# Helix and tail contacts in a minibinder for a Salegentibacter YybH family protein

The target was a YybH family protein from Salegentibacter.

Target sequence: MKNSISLLMFILLISLSVHSQTAPANSANVEDVIHERTQMMVQKINDGDHKSFASFFAEDATMKLTGTEAFTGREAIAEAHRPMTENGMQIEIESDEIFYNEDFVTETGSYKIFTADGEQVDYGDFMTLWKNIDGNWQIYRDVISSSGK

Starting minibinder: DEEVEELIEELQELIKEIKKELKKIGSKSHSRAIRLLWKLVRMYERAVEKAAKNSDTSIAYLKWLRYMLKKILRYVENNSDDDDESIAFLFF

The predicted pose of the binder on its target:
Amino acid sequence: MKNSISLLMFILLISLSVHSQTAPANSANVEDVIHERTQMMVQKINDGDHKSFASFFAEDATMKLTGTEAFTGREAIAEAHRPMTENGMQIEIESDEIFYNEDFVTETGSYKIFTADGEQVDYGDFMTLWKNIDGNWQIYRDVISSSGK
Amino acid sequence: DEEVEELIEELQELIKEIKKELKKIGSKSHSRAIRLLWKLVRMYERAVEKAAKNSDTSIAYLKWLRYMLKKILRYVENNSDDDDESIAFLFF
Repeated sequence: MKNSISLLMFILLISLSVHSQTAPANSANVEDVIHERTQMMVQKINDGDHKSFASFFAEDATMKLTGTEAFTGREAIAEAHRPMTENGMQIEIESDEIFYNEDFVTETGSYKIFTADGEQVDYGDFMTLWKNIDGNWQIYRDVISSSGK
Repeated sequence: DEEVEELIEELQELIKEIKKELKKIGSKSHSRAIRLLWKLVRMYERAVEKAAKNSDTSIAYLKWLRYMLKKILRYVENNSDDDDESIAFLFF
């Protein structure tokens, strides 16, 4: 009797855990995931890890910065950020809007960039297109517009 | 790899030219903008030094460094003023 009850409770706990992990995505859940991905990505660049930062991008992602040609692929995106990360520069990102449709998310927001000793040297806005690849949200197209002159 | 070596040499010459112009401005002014320009130039100088030692350095990366250094040089040659955040675009 007690063994049967314990086994049933154990099966229920496993089922609840599996069920909650496989729940279908909705707009609110996707917003939280994208915000978490953005925060994790920013932490990687602020920790000086330009390669882990670039791993948030799809293999064929493009990143367009003000005044430069677009960077294509993770390697180019990582290398474009290496000078900043090696010099301890910091980025702050504030997400604004999330627009979710199936396997795509458009995230808008603003950013600021600081030197290692805390001086702001850039600010602007961004629009990031995320793509869901096998349950993994990756940046597919990223456009960053500096508001500095 | 002759294109890589030519690009690295070009980057090194751009850095020398920028430093020369900054020293001329710095003898006349010590604004926040001039201090930040020195930090920016030294950041790219370190990036070029590391690229020169890396046998796998990409042409696209070197061309991006060249574009950024040319932007910095144009800014410094024009003696752009240090009002507000006029150098922000030079960090990306």

Nothing was measured in a laboratory: every structure and every effect of a mutation was a computed prediction.

## The helical face and the tip of the tail

The first mutant changed Ala60 to Leu in the binder's third helix, where alanine had no steady contact with the target. Scoring suggested better binding, and this mutant became the working design. Leu60 lay against target Glu75 and Ala76, so its longer side chain probably bridged a gap that a methyl group could not.

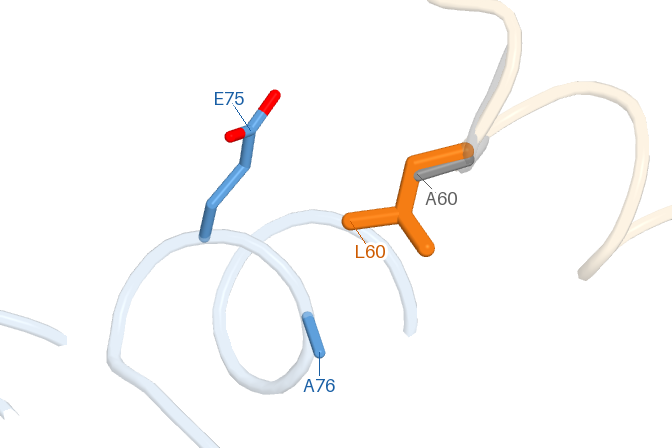
Ala60 to Leu beside target Glu75 and Ala76, with the old side chain gray, the new one orange and target residues blue. Dashes in these pictures mark polar contacts in a single prediction; the description keeps to bonds found in a majority of the models.

Phe92 to Pro altered the tip of the binder's C-terminal tail, whose ring rested against target Leu65, His81, Met84 and Ile113. Adding this mutation was expected to weaken binding, and it was dropped. The mutant could not be placed reliably on the target. Proline's small, constrained ring was probably a poor fit for this largely nonpolar pocket.

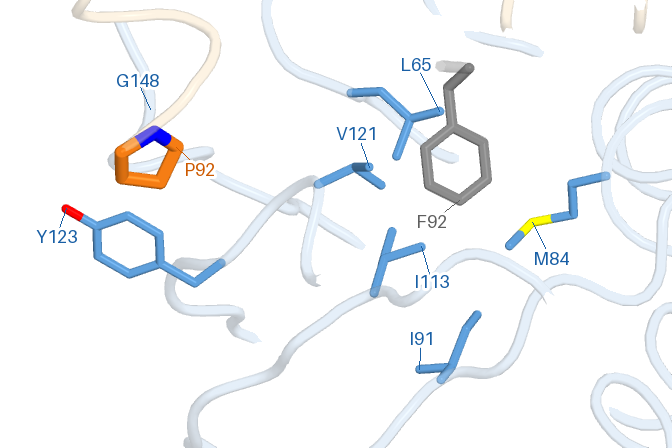
Phe92 to Pro, laid onto the earlier pose among target residues including Leu65, Met84 and Ile113.

Arg35 to Asn was paired with Ile87 to Gln. Arg35, in the binder's second helix, had formed a salt bridge with target Glu119, while Ile87 in the tail had no steady partner. The predicted effect was unfavorable, and neither was kept. No dependable pose emerged. Short, neutral asparagine could not have preserved the bridge, although either mutation may have been responsible.

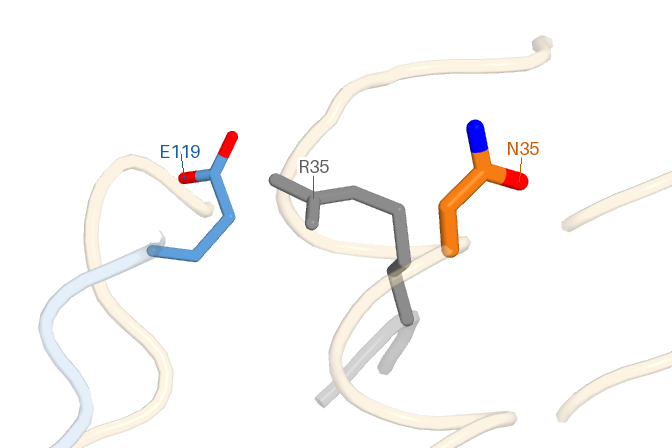
Arg35 to Asn beside target Glu119.

The next mutant combined Tyr44 to Phe with Phe92 to Leu. Binder Tyr44 had leaned on target Pro83, and Phe92 occupied the pocket around target Leu65. With both applied, predicted binding was greatly reduced, and the pair was discarded. The binder's position became uncertain, leaving the lost hydroxyl and the lost terminal ring both as possible causes.

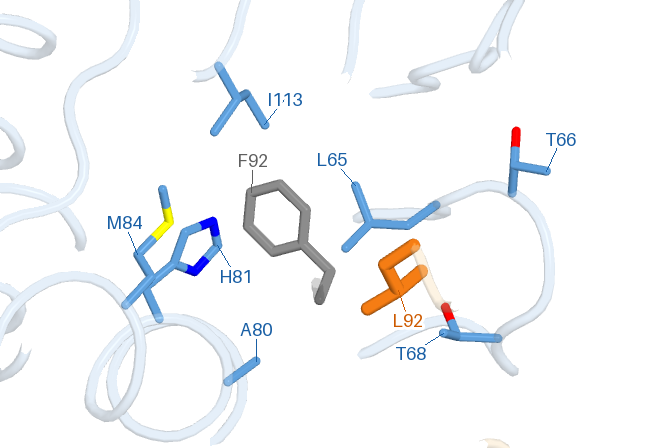
Phe92 to Leu, laid onto the earlier pose near target Leu65, His81, Met84 and Ile113.

Tyr44 to Leu, made alone, replaced the ring that met target Pro83. Scoring suggested far poorer binding, so tyrosine stayed. Again there was no reliable pose. Aromatic faces pack well against proline, and leucine may have lacked the shape or the hydroxyl needed here.

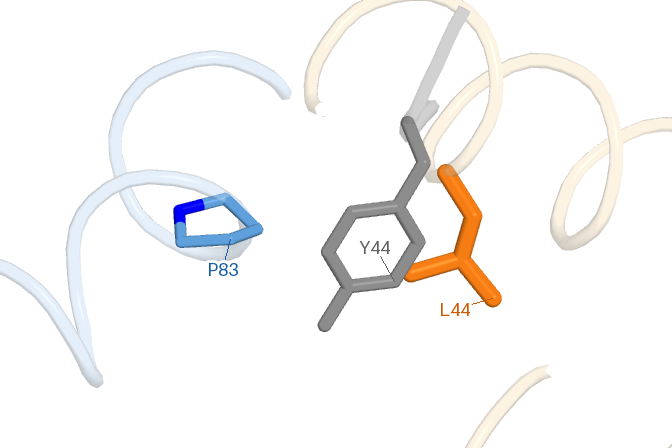
Tyr44 to Leu beside target Pro83.

## The nonpolar patch and the interface rim

Met68 to Phe in the third helix came with Glu85 to Tyr in the tail. The old residues had only grazed target Thr68 and Lys149, respectively. Adding the pair was expected to tighten binding, and both entered the working design. Phe68 settled against target Phe71 and Ala80, whereas Tyr85 still only brushed Lys149. The new nonpolar packing seemed the likelier source of the gain, but neither mutation was tested alone.

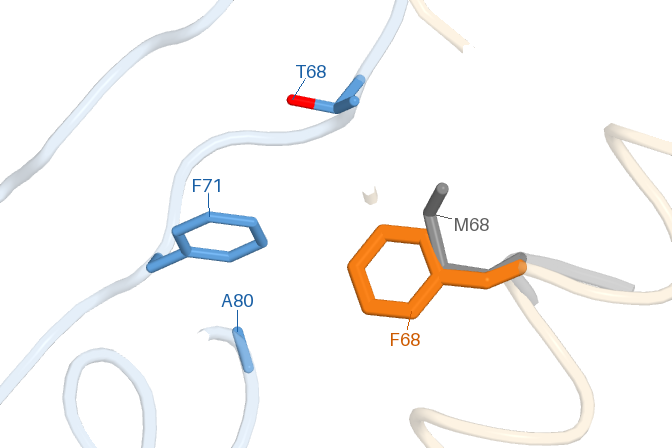
Met68 to Phe among target Thr68, Phe71 and Ala80.

Lys39 to Asn and Leu60 to Lys followed together. Binder Lys39 had made salt bridges with target Asp117 and Glu119, and Leu60 had touched target Glu75. The computed effect was strongly unfavorable, and both were rejected. No trustworthy pose was found. Losing the bridges, the leucine packing or both could explain the result; offering a lysine to the acidic Glu75 was apparently no compensation.

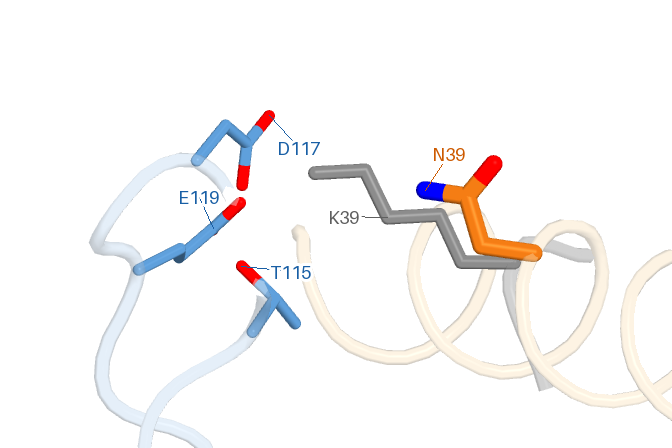
Lys39 to Asn, laid onto the earlier pose beside target Thr115, Asp117 and Glu119.

## The middle of the tail and the helix contacts

Ile87 to Val and Ala88 to Ser changed neighboring tail residues. Ile87 had lightly touched target Lys149, and Ala88 had skimmed target Asp122, Ser146 and Gly148. With both applied, predicted binding was roughly maintained, and the working design stayed as it was. In a shifted pose, Val87 met target Lys149 and Ser88 met target Tyr123. Gains and losses may have cancelled: binder Tyr61 acquired a hydrogen bond to target Glu86, for example, while binder Arg46 lost one to target Asn87.

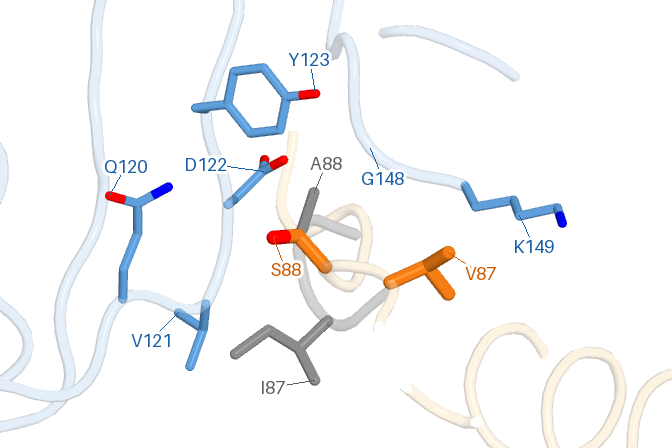
Ile87 to Val and Ala88 to Ser near target Asp122, Tyr123, Gly148 and Lys149.

Ala33 to Arg, Ala47 to Ser and Phe89 to Arg were made at once. All three binder sites had only glancing contacts: Ala33 with target Gln120, Ala47 with Pro83, and Phe89 with Thr66 and Gly67. Scoring suggested better binding, and all three were carried forward.

The pose shifted, and Arg89 lay along target Ser146 and Gly148, hydrogen bonding to the glycine backbone. Ser47 formed a hydrogen bond with target Asn87, while Arg33 scarcely reached Gln120. Hydrogen bond donors plausibly suited these polar edges, though the credit could not be divided. The gain came despite the loss of the binder's Arg35 salt bridge and Tyr44 packing, so neither contact seemed indispensable in every pose.

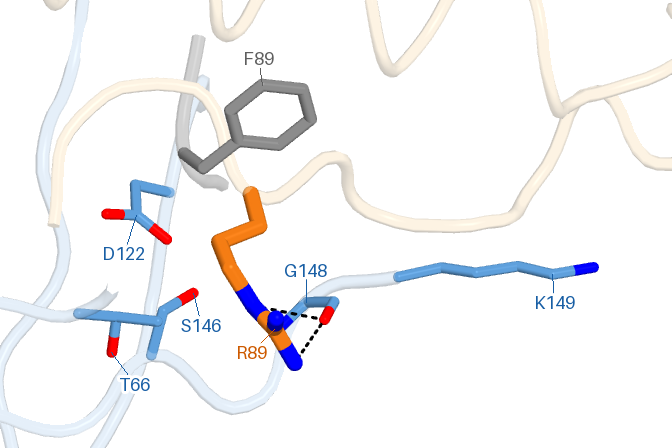
Phe89 to Arg near target Thr66, Ser146 and Gly148.

Met43 to His was combined with Trp64 to Leu. Binder Met43 had rested on target Asn87 and Met89, and Trp64 had covered target Leu65, Phe71, Glu79 and Ala80. Adding the pair was expected to make binding much weaker, and it was set aside. Without a credible pose, the contacts could not show which mutation was at fault.

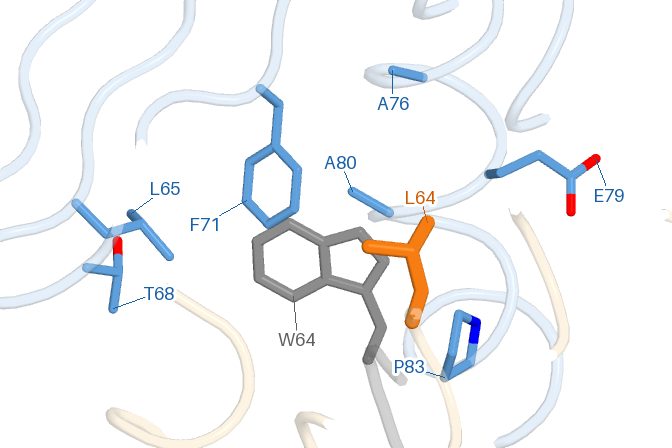
Trp64 to Leu among target residues including Leu65, Phe71, Glu79 and Ala80.

## Charged side chains facing the target's loops

Arg89 to Asp reversed the charge of the tail residue lying along target Ser146 and Gly148. The predicted effect was strongly unfavorable, and arginine was retained. Asp89 made only faint contacts and no hydrogen bond to Gly148, and binder Ile87 came away from target Asp122 and Tyr123. Aspartate probably lacked both the reach and the donor groups to hold this stretch of the tail in place.

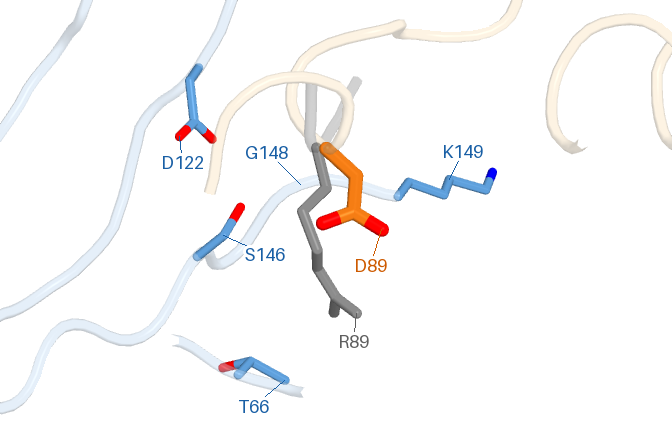
Arg89 to Asp near target Asp122, Ser146, Gly148 and Lys149.

Lys39 to Glu reversed another binder charge, which at this stage was paired with target Asp117. With it applied, predicted binding was reduced, and lysine stayed. Glu39 touched target Thr115 and hydrogen bonded to it, but sat close to the likewise negative Asp117. The new bond apparently did not repay the exchange of attraction for repulsion.

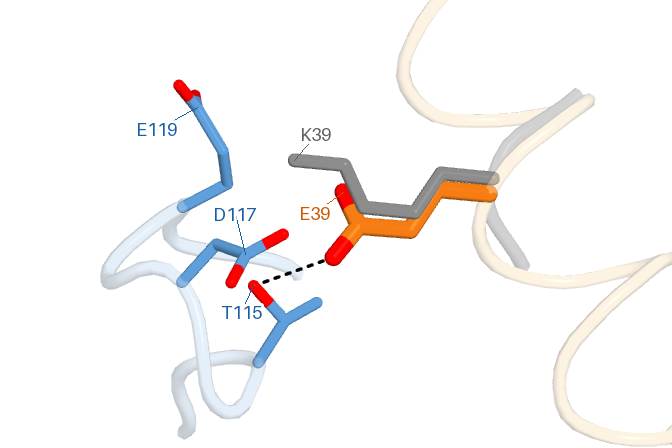
Lys39 to Glu beside target Thr115, Asp117 and Glu119.

Another mutant carried Arg33 to Tyr, Met43 to Ile and Arg89 to Leu. Arg33 had grazed target Gln120, Met43 had contacted target Asn87 and Met89, and Arg89 had held target Ser146 and Gly148. Scoring suggested far poorer binding, and none was kept. Tyr33 found no steady partner, Ile43 retained only Asn87, and Leu89 lay against target Lys149 without the hydrogen bond to Gly148. That missing bond echoed the aspartate mutant, although thinner packing at binder position 43 may also have mattered.

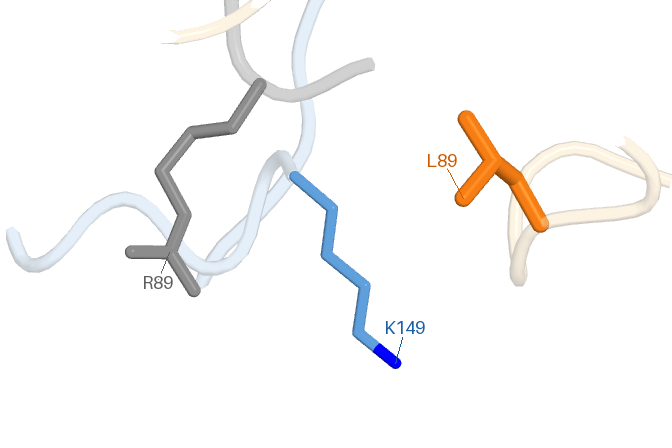
Arg89 to Leu beside target Lys149.

## The center of the third helix

Trp64 to Leu was next made alone, replacing the ring that spanned target Leu65, Phe71, Glu79 and Ala80. Adding it was expected to tighten binding, and it joined the working design. Leu64 kept all those partners except Leu65. Although some contacts elsewhere were lost, binder Arg32, Arg35 and Tyr44 regained their interactions with target Gln120, Glu119 and Pro83, respectively. The smaller side chain may have let the helices seat more comfortably.

This mutant differed from the earlier double mutant only in keeping Met43. The comparison pointed to Met43 to His as the damaging mutation in that pair, where it had masked a useful one.

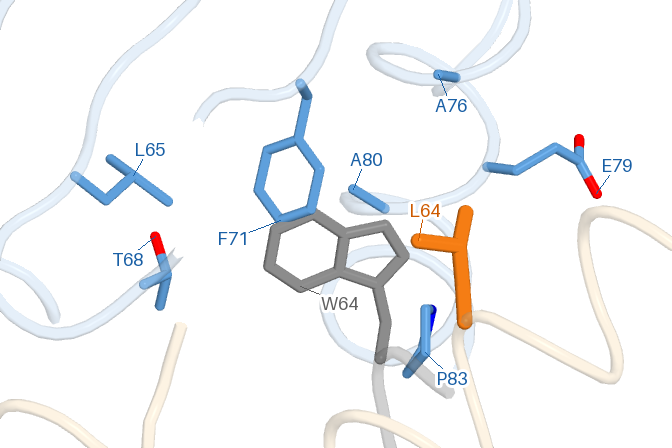
Trp64 to Leu beside target Leu65, Phe71, Glu79 and Ala80.

## The acidic loop and the target's C-terminal end

Arg32 to Ser was paired with Arg89 to Lys. Binder Arg32 had formed a salt bridge with target Glu119 and a hydrogen bond to the Gln120 backbone, while Arg89 now rested on target Thr66. The computed effect was strongly unfavorable, and both arginines stayed. Ser32 had no steady contact, whereas Lys89 preserved the charge and the Thr66 packing. This made the loss of Arg32 the likelier cause, though no mutant isolated it.

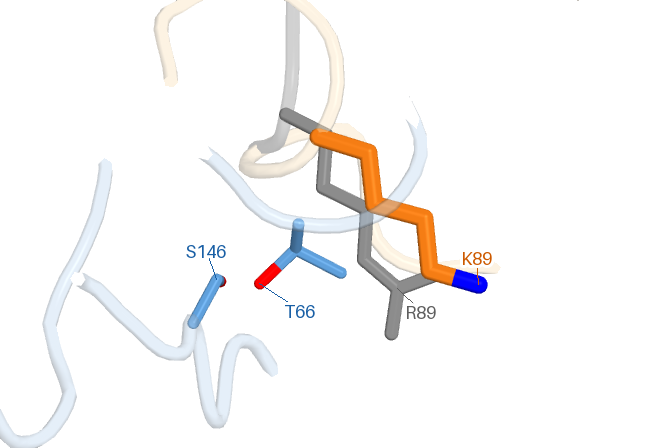
Arg89 to Lys beside target Thr66 and Ser146.

Ser86 to Pro came with Ala88 to Ser in the tail. Ser86 had hydrogen bonded to the backbone of target Gly148 and touched Lys149, and Ala88 had lain against both of these and target Asp122. With the pair applied, predicted binding was enhanced, and both were kept.

Pro86 still touched Lys149, while Ser88 took over the hydrogen bond to Gly148 and made a backbone-to-backbone one with Lys149. Binder Arg89 also gained hydrogen bonds to target Ser146 and Gly148. Proline may have stiffened the tail in a shape suited to this network. Ser88 had earlier been part of a neutral pair, so any benefit from it probably depended on its surroundings.

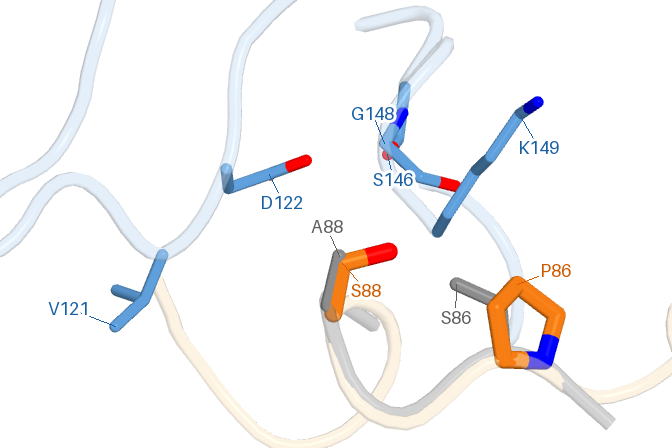
Ser86 to Pro and Ala88 to Ser near target Asp122, Ser146, Gly148 and Lys149.

Ile18 to Ala, Ile87 to Val and Phe91 to Val were then combined. Ile18, in the binder's first helix, had no steady target contact; Ile87 had brushed target Lys149, and Phe91 had covered target Met89 and Val121. Scoring suggested far poorer binding, and the mutant was discarded. Ala18 remained out of contact, Val87 grazed target Val121, and Val91 kept both of the ring's partners, so these contacts explained little. Smaller side chains may have loosened the fold or the fit, as binder Arg32 and Tyr67 lost their hydrogen bonds to target Gln120 and Glu69.

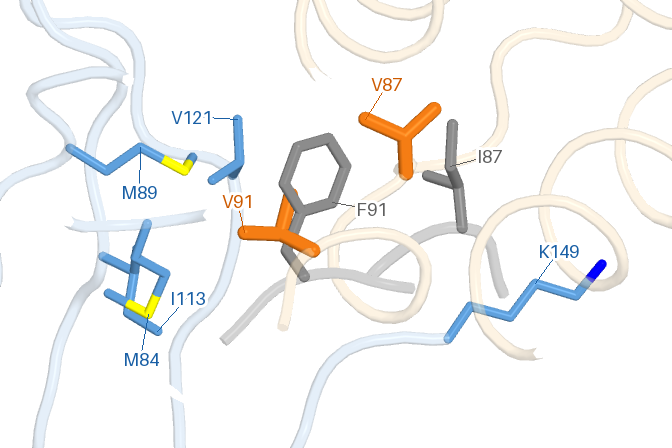
Phe91 to Val and Ile87 to Val near target Met89, Val121 and Lys149.

## The interface as a whole

The best design was the working design reached with Ser86 to Pro and Ala88 to Ser, and it was predicted to bind far better than the start, with a confidently modelled interface. It also carried Ala33 to Arg, Ala47 to Ser, Ala60 to Leu, Trp64 to Leu, Met68 to Phe, Glu85 to Tyr and Phe89 to Arg.

Final sequence: DEEVEELIEELQELIKEIKKELKKIGSKSHSRRIRLLWKLVRMYERSVEKAAKNSDTSILYLKLLRYFLKKILRYVENNSDDDDYPISRLFF

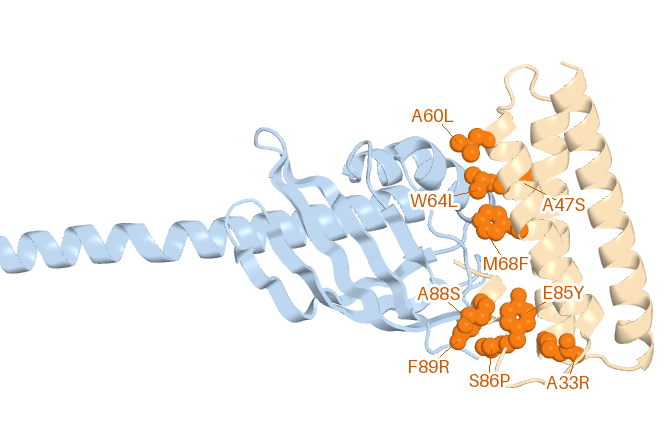
The whole final complex, with the target pale blue, the binder pale orange and side chains that differ from the start as orange spheres.

On the binder's second helix, the predictions favored long, positive side chains at positions 32, 35 and 39, facing target Asp117 and Glu119. Further along, they favored methionine at 43 and tyrosine at 44, against target Asn87 and Pro83, with Arg46 hydrogen bonding to Asn87. On the third helix, leucines at 60 and 64 and phenylalanine at 68 suited the target surface formed by Phe71, Glu75, Ala76, Glu79 and Ala80. Binder Tyr61, Tyr67 and Lys71 added packing and hydrogen bonds around them.

In the tail, the favored combination was proline at 86 with serine at 88 and arginine at 89, the latter two hydrogen bonding to the target's C-terminal backbone. Phenylalanines at 91 and 92 covered the nonpolar surfaces around target Val121 and Leu65. The predictions argued against acidic residues at binder positions 39 and 89, histidine at 43, leucine at 44 and proline at 92. Less certainly, because the evidence came from combined mutations, they also argued against shortening Arg32 or Arg35 and against trading either terminal phenylalanine for a smaller aliphatic side chain.